Biochemist: How does a small helical binder grip a surface where charged side chains, amides and exposed backbone lie among scattered hydrophobic groups? That is the problem at this site on ribosome-binding factor A from Lactococcus lactis subsp. cremoris.

The target sequence is: MGNSFRSDRVAVEIQREINDILRNKVRDPRVQDVNITDVQLTGDLSQATVYYSLLSNLASDNEKAATALKKATGLFKSELAKRMTIFKIPDLTFAKDESVEYGSKIDEILTWA

The starting 63-residue minibinder is: SNEEERKLKTIYKLMDINNALFAMIKFYKKEAKEEGSKEAKEIAEKLEEIYHKIIELIKEIKQ

A model of the two together, with the target as the first chain:
Amino acid sequence: MGNSFRSDRVAVEIQREINDILRNKVRDPRVQDVNITDVQLTGDLSQATVYYSLLSNLASDNEKAATALKKATGLFKSELAKRMTIFKIPDLTFAKDESVEYGSKIDEILTWA
Amino acid sequence: SNEEERKLKTIYKLMDINNALFAMIKFYKKEAKEEGSKEAKEIAEKLEEIYHKIIELIKEIKQ
Repeated sequence: MGNSFRSDRVAVEIQREINDILRNKVRDPRVQDVNITDVQLTGDLSQATVYYSLLSNLASDNEKAATALKKATGLFKSELAKRMTIFKIPDLTFAKDESVEYGSKIDEILTWA
Repeated sequence: SNEEERKLKTIYKLMDINNALFAMIKFYKKEAKEEGSKEAKEIAEKLEEIYHKIIELIKEIKQ
């Protein structure tokens, strides 16, 4: 398989596994409503950007979630190492998924007009 | 409580459904852009409508 196929499959697996870790292993209430919506890997699989969304609209809840996700990075890497067959777990960076905001019908109308 | 646990499991399943929808939305938006496909654009728009309805349902269940 080519590198893009492998990185796509690994990214999907990381997304699924991090959601499971969040739901079953992380007890921090600041990530209670966090959902991992996408994972983007570098071609060499060394770095992963892990996109998340929140149900809350409050900016303070996002800051708390971002802090808690960063604090839990060691747990995510440790759990991924147990669950995945890849040689090295990528470095994880968490970012808020803003594509839902850009995908809203109102925002698309304004952008395209 | 058992009711709260059932609600949470339902919310997680709905989030998983939306993650699959998001992947399909990305696929059709890419096809619409690269190939100029009007059909792919319409499919992406309808999938986005469903995505947002599921978000509203999640919020309602959580209330």

Structural biologist: The binder meets that surface with two helices. All structures and outcomes here are computed predictions, judged at the interface, rather than measurements. Each trial modifies the incumbent, the best design so far, and is compared with it.

Biochemist: What does I58Q do to binding?

Structural biologist: It strengthens predicted binding and gives a new incumbent. On helix 2, Gln58 rests against target Leu55 as isoleucine does, but the pose shifts. Binder Leu8 reaches target Gln32, binder Tyr12 hydrogen-bonds to that residue's backbone, and binder Met15 meets target Asp33, while binder Met15 and Lys62 leave target Leu55. The benefit may come from this repositioning.

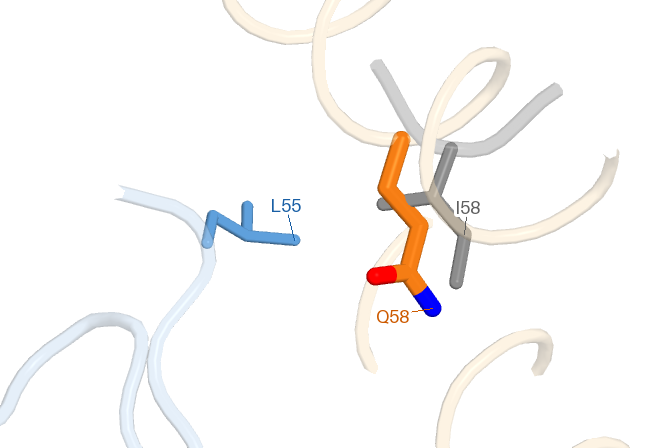
I58Q beside target Leu55, with the old side chain gray, the new one orange and target residues blue. Only one of the repeated predictions is pictured each time, with dashes for its possible hydrogen bonds; the text goes by what most predictions agree on, which may be fewer bonds.

Biochemist: Does K26W retain, exceed or fall short of the incumbent's binding?

Structural biologist: It falls far short in the prediction. Lys26, on helix 1, forms a salt bridge with target Asp38. With tryptophan the binder cannot be placed reliably, plausibly because a bulky neutral ring cannot replace that charge pairing.

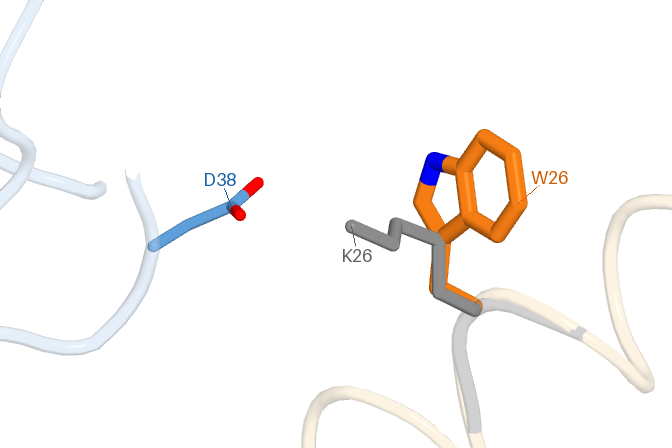
K26W overlaid on the incumbent's pose, near target Asp38.

Biochemist: Give me a call on Y12W/H52K: keep, cut or indifferent?

Structural biologist: Indifferent; predicted binding is about flat, so the incumbent stays. On helix 1, Trp12 preserves tyrosine's contact with target Arg23 and its hydrogen bond to the target's Gln32 backbone. On helix 2, Lys52 gives up histidine's packing and backbone hydrogen bond at target Val100, suggesting these are dispensable, unless the substitutions offset each other.

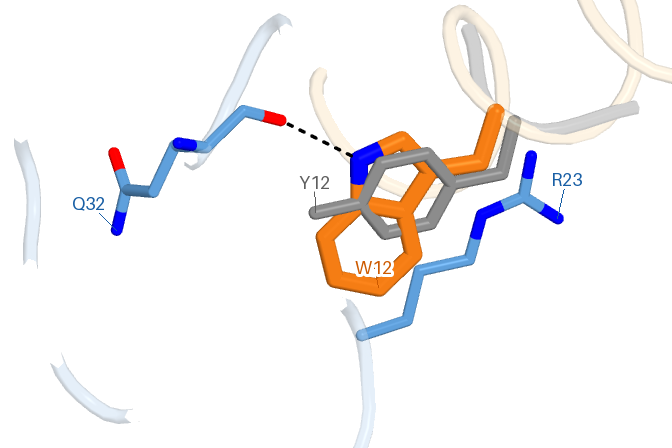
Y12W with target Arg23 and Gln32.

Biochemist: What does K62F do?

Structural biologist: It greatly weakens predicted binding. Lys62, near the end of helix 2, lies against target Asp33 and forms a salt bridge with it. Phenylalanine offers that carboxylate no charge partner, which may explain why no dependable pose emerges.

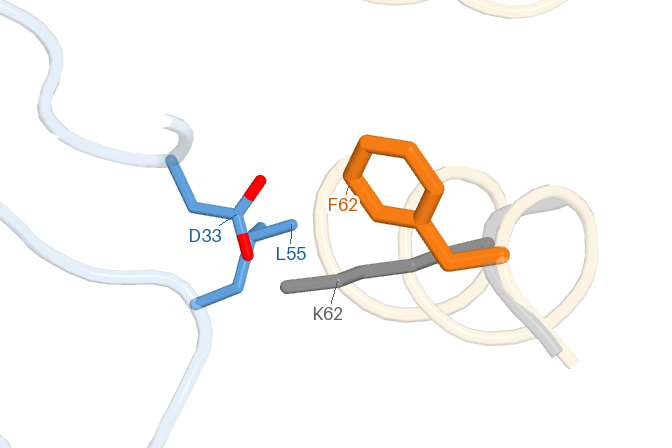
K62F superimposed on the incumbent's pose, with target Asp33 and Leu55.

Biochemist: How does M15H measure up to the incumbent?

Structural biologist: Its modelled binding falls far short. Met15, on helix 1, fits against target Asp33 and Asn35, whereas the histidine variant's placement is uncertain. A rigid polar ring probably fits there less well than a flexible thioether chain.

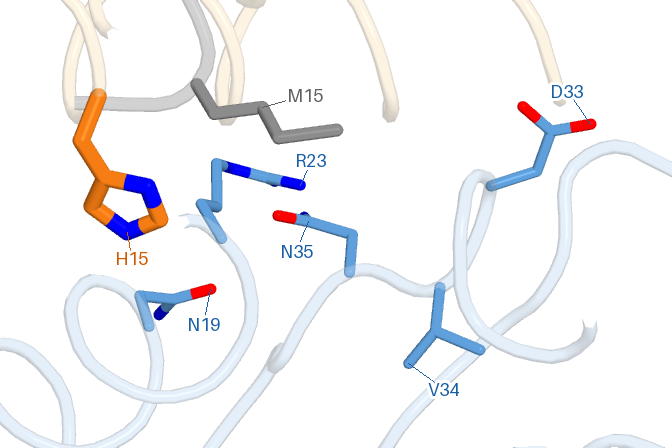
M15H among target Asn19, Arg23, Asp33, Val34 and Asn35.

Biochemist: Keep, cut or indifferent on K62L?

Structural biologist: Cut; predicted binding worsens sharply, with no trustworthy pose. Leucine keeps some of lysine's hydrocarbon character but cannot pair with target Asp33, again pointing to the charge.

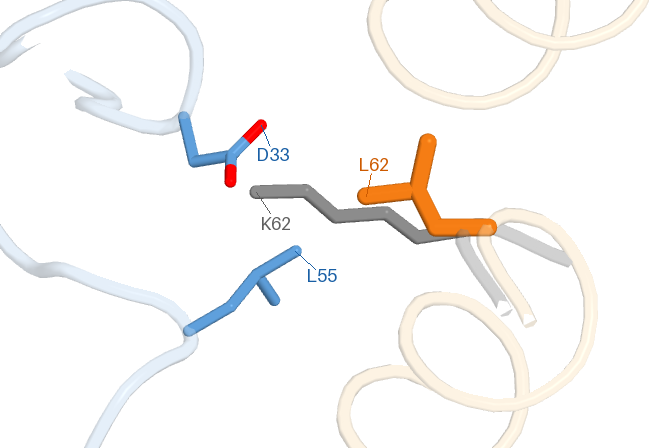
K62L laid onto the incumbent's pose, near target Asp33 and Leu55.

Biochemist: What happens to binding with L8E?

Structural biologist: It is predicted to weaken greatly. Leu8, on helix 1, touches target Gln32, and the glutamate variant has no convincing placement. Repulsion from neighboring target Asp33 is a possible cause.

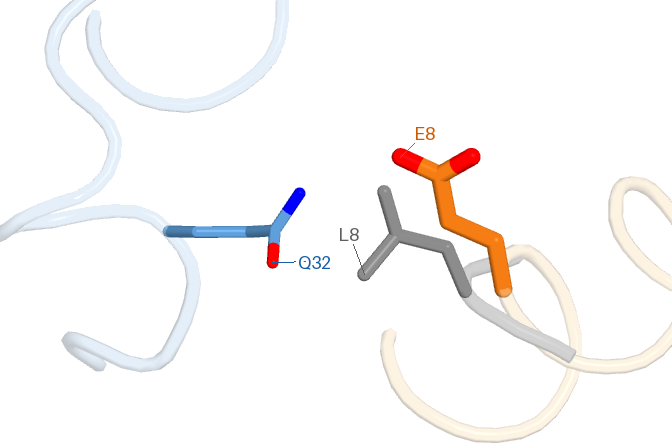
L8E overlaid on the incumbent's pose, beside target Gln32.

Biochemist: Does I55F match, exceed or trail the incumbent?

Structural biologist: It exceeds it in predicted binding and is carried forward with I58Q. On helix 2, Phe55 contacts target Leu55 as isoleucine does, and its broader face may cover that hydrophobic side chain better. Binder Met15 also regains target Leu55, and binder Lys62 adds a hydrogen bond to target Gln32.

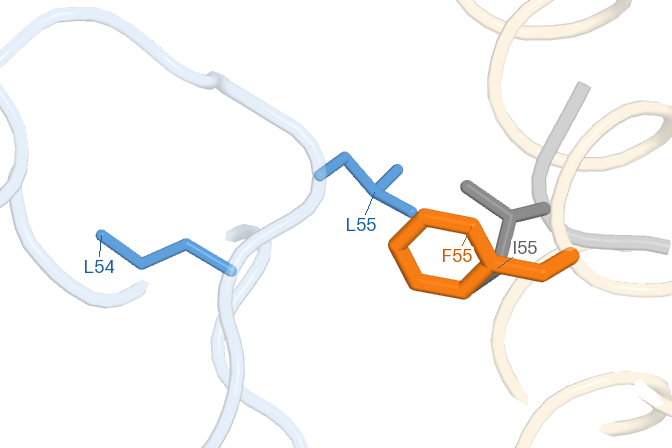
I55F with target Leu54 and Leu55.

Biochemist: Your call on K62S?

Structural biologist: Cut; computed binding is far worse, and the pose is unresolved. In this incumbent, binder Lys62 reaches target Gln32, Asp33 and Leu55. Serine is short and uncharged, so polarity alone seems insufficient.

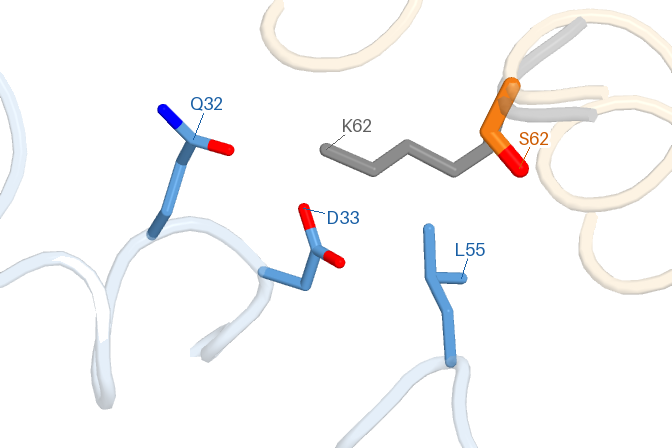
K62S placed on the incumbent's pose, with target Gln32, Asp33 and Leu55.

Biochemist: What does L8Q/M15Q do to binding?

Structural biologist: It weakens it severely in the prediction. Binder Leu8 lies against target Gln32, and binder Met15 against target Asp33, Asn35 and Leu55. Turning both into amides leaves no reliable pose, and this trial cannot apportion the blame.

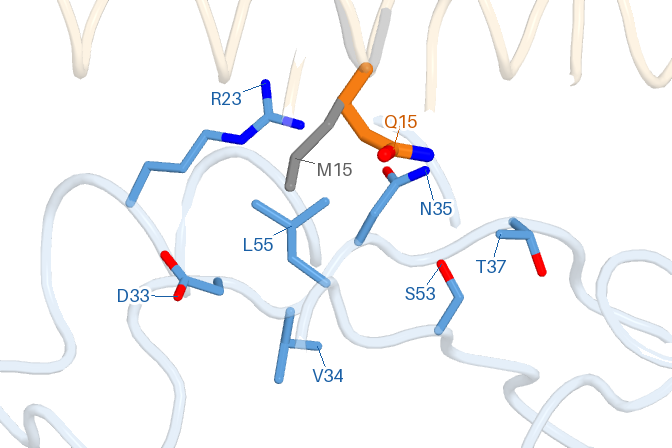
M15Q overlaid on the incumbent's pose, with target residues including Asp33, Asn35 and Leu55.

Biochemist: Does F55W retain, exceed or fall short?

Structural biologist: Its predicted binding falls short. Binder Phe55 touches target Leu55, while tryptophan also reaches target Ser53, Leu54, Val100, Glu101 and Tyr102. Binder Phe22, Ile25 and Glu48 pick up target Ile106 too. These contacts do not explain the decline; a wider footprint need not be better.

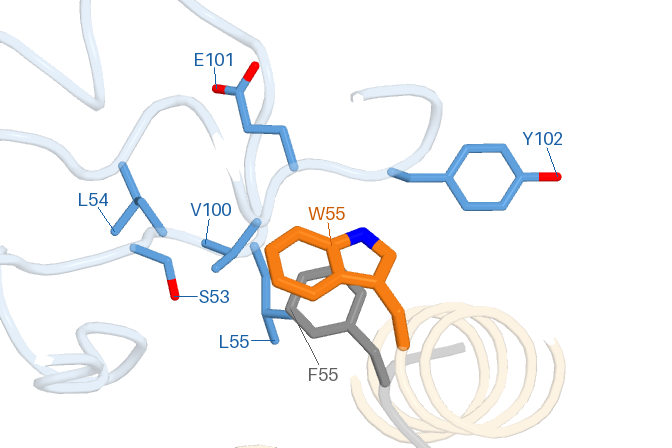
F55W among target Ser53, Leu54, Leu55, Val100, Glu101 and Tyr102.

Biochemist: Keep, cut or indifferent on Y12D/N19Q?

Structural biologist: Cut; expected binding is far worse, with no credible pose. Binder Tyr12 engages target Arg23 and Gln32, while Asn19 on the same helix hydrogen-bonds to target Asn35 and the target's Ile36 backbone. Aspartate removes the ring and glutamine pushes the amide farther out; either could be responsible.

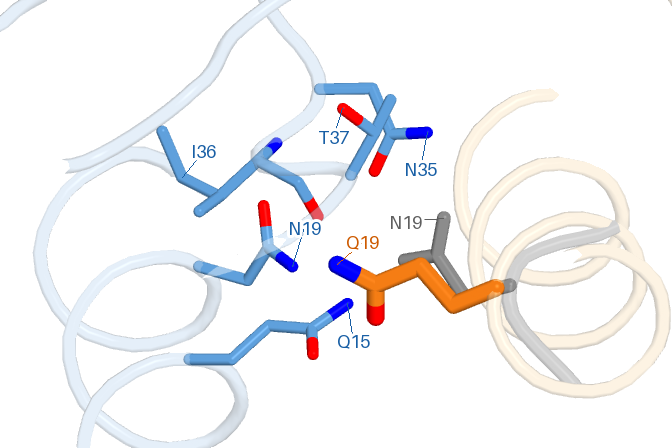
N19Q superimposed on the incumbent's pose, with target residues including Asn35 and Ile36.

Biochemist: What is the effect of M15Q/Y51F?

Structural biologist: Predicted binding weakens greatly, and the binder's position becomes uncertain. An amide replaces methionine against target Asp33, Asn35 and Leu55, while helix 2's Tyr51, which rests on target Val100, loses its hydroxyl. Their effects cannot be separated here.

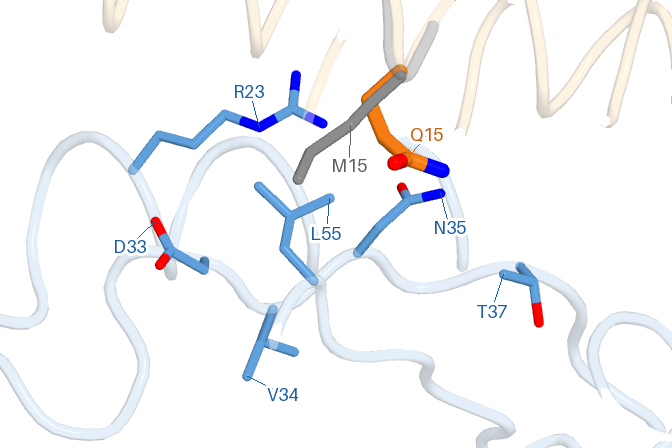
M15Q laid onto the incumbent's pose, with target residues including Arg23, Asp33 and Asn35.

Biochemist: Where does L8Q/Y12D stand against the incumbent?

Structural biologist: Far short in modelled binding, without a dependable pose. Both original binder residues contact target Gln32, and the tyrosine also leans on target Arg23. Y12D recurs in poor variants, which raises suspicion but does not isolate it.

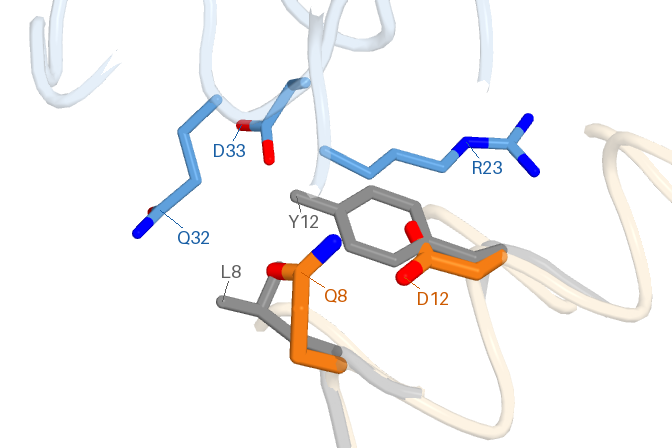
Y12D and L8Q overlaid on the incumbent's pose, with target Arg23, Gln32 and Asp33.

Biochemist: Give me a call on F22G/F55E.

Structural biologist: Cut; predicted binding worsens. On helix 1, Gly22 loses phenylalanine's contact with target Val100, while binder Glu55 still touches target Leu55. The pose shifts, binder Tyr12 and Lys62 lose their hydrogen bonds to target Gln32, and binder Met15 leaves target Leu55. Reduced hydrophobic cover or glycine's poor helix propensity could contribute.

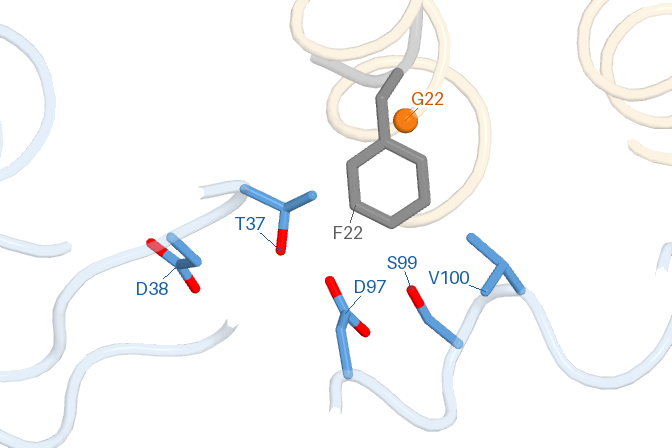
F22G with target Thr37, Asp38, Asp97, Ser99 and Val100.

Biochemist: What does L8Q/F22Y do to binding?

Structural biologist: It strengthens predicted binding, and both substitutions join the incumbent. Binder Gln8 still touches target Gln32 and adds a hydrogen bond to target Asp33. Binder Tyr22 keeps target Val100, extends over target Thr37, Asp38 and Asp97, and hydrogen-bonds to target Asp97 and Ser99. Binder Met15 loses target Leu55. Both new polar groups find partners, so either may contribute.

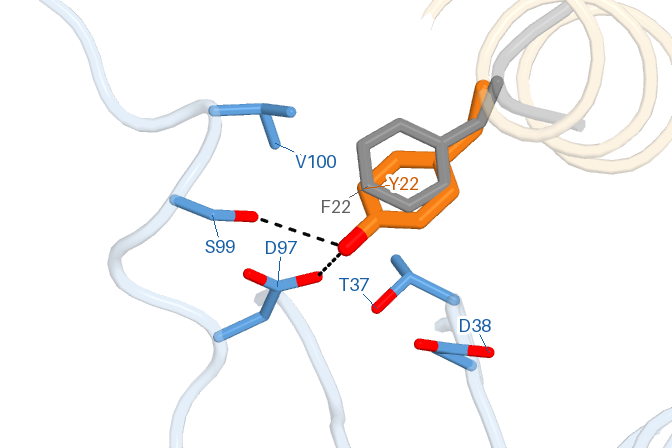
F22Y with target Thr37, Asp38, Asp97, Ser99 and Val100.

Biochemist: Does N19E match, exceed or trail that design?

Structural biologist: It trails far behind in predicted binding and cannot be placed with confidence. Binder Asn19 can both donate and accept hydrogen bonds at target Asn35 and the target's Ile36 backbone. Glutamate is longer, charged and only accepts, probably a poor match for that strand.

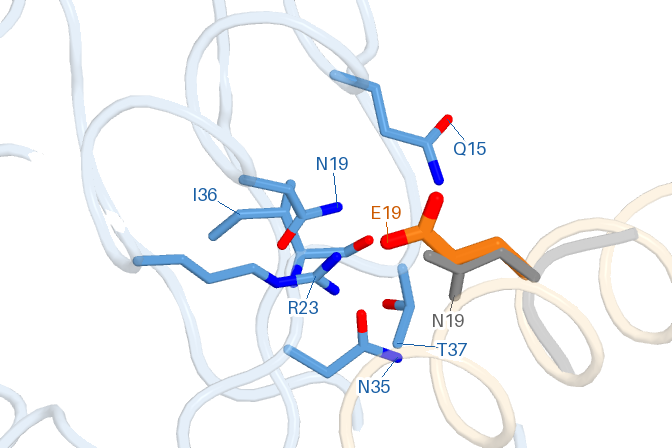
N19E placed on the incumbent's pose, with target residues including Asn35, Ile36 and Thr37.

Biochemist: Keep, cut or indifferent on Q8L/Q58I?

Structural biologist: Cut; restoring these starting residues makes computed binding far worse. Binder Leu8 lacks glutamine's steady contacts with target Gln32 and Asp33, although binder Ile58 still meets target Leu55. Binder Met15 loses target Asp33, binder Tyr22 loses target Asp38, and binder Lys62 loses its hydrogen bond to target Gln32. Together, the glutamines appear to help seat both helices.

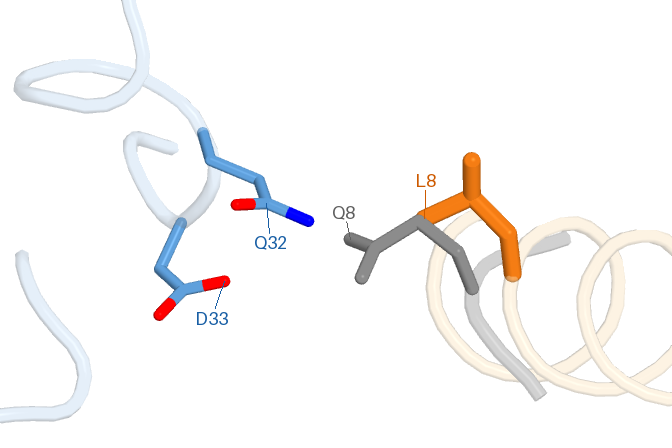
Q8L beside target Gln32 and Asp33.

Biochemist: What does M15Q do by itself?

Structural biologist: It weakens predicted binding. Binder Gln15 keeps methionine's contact with target Asn35, loses target Asp33 and hydrogen-bonds to target Arg23. Binder Gln8 switches its hydrogen bond from target Asp33 to target Gln32, while binder Tyr12 and Lys62 lose theirs to that glutamine. The new bonds apparently do not repay the disruption.

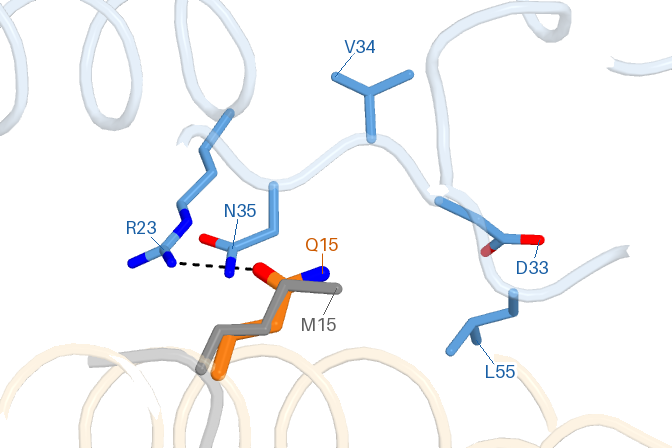
M15Q among target Arg23, Asp33, Val34, Asn35 and Leu55.

Biochemist: Which design ranks best overall?

Structural biologist: The one carrying L8Q/F22Y/I55F/I58Q. Its predicted binding is far better than the starting design's, and its interface is modelled with confidence.

Its sequence is: SNEEERKQKTIYKLMDINNALYAMIKFYKKEAKEEGSKEAKEIAEKLEEIYHKIFELQKEIKQ

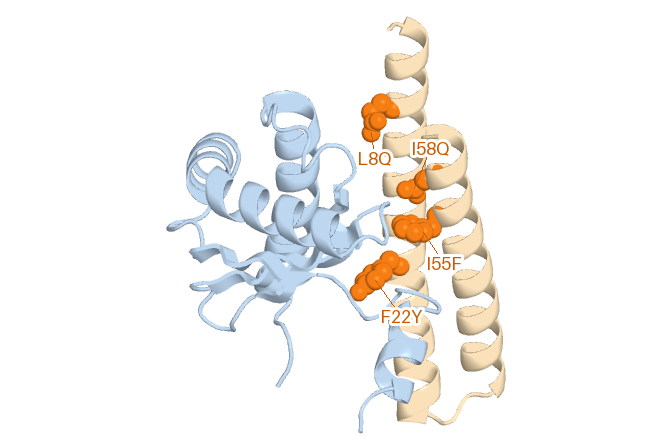
The final complex, with the target pale blue, the binder pale orange and side chains that differ from the start as orange spheres.

Biochemist: So what does this target want from a binder?

Structural biologist: The predictions favor matched charges: binder Lys26 opposite target Asp38, and binder Lys62 opposite target Asp33. Binder Asp16 also pairs with target Arg23, though no trial tests it. Along helix 1, they favor an aromatic residue at 12 against target Arg23, flexible methionine at 15, and asparagine's short amide at 19 facing the target strand. Binder Gln8 and Tyr22, favored as a pair, add hydrogen bonds to the target's loops. On helix 2, phenylalanine at 55 and glutamine at 58 are preferred around target Leu55.

They disfavor replacing those lysines with neutral residues, putting glutamate at binder position 8 or 19, exchanging binder Met15 for histidine or glutamine, and enlarging binder Phe55 to tryptophan. A new contact is best judged by what happens to the whole interface around it.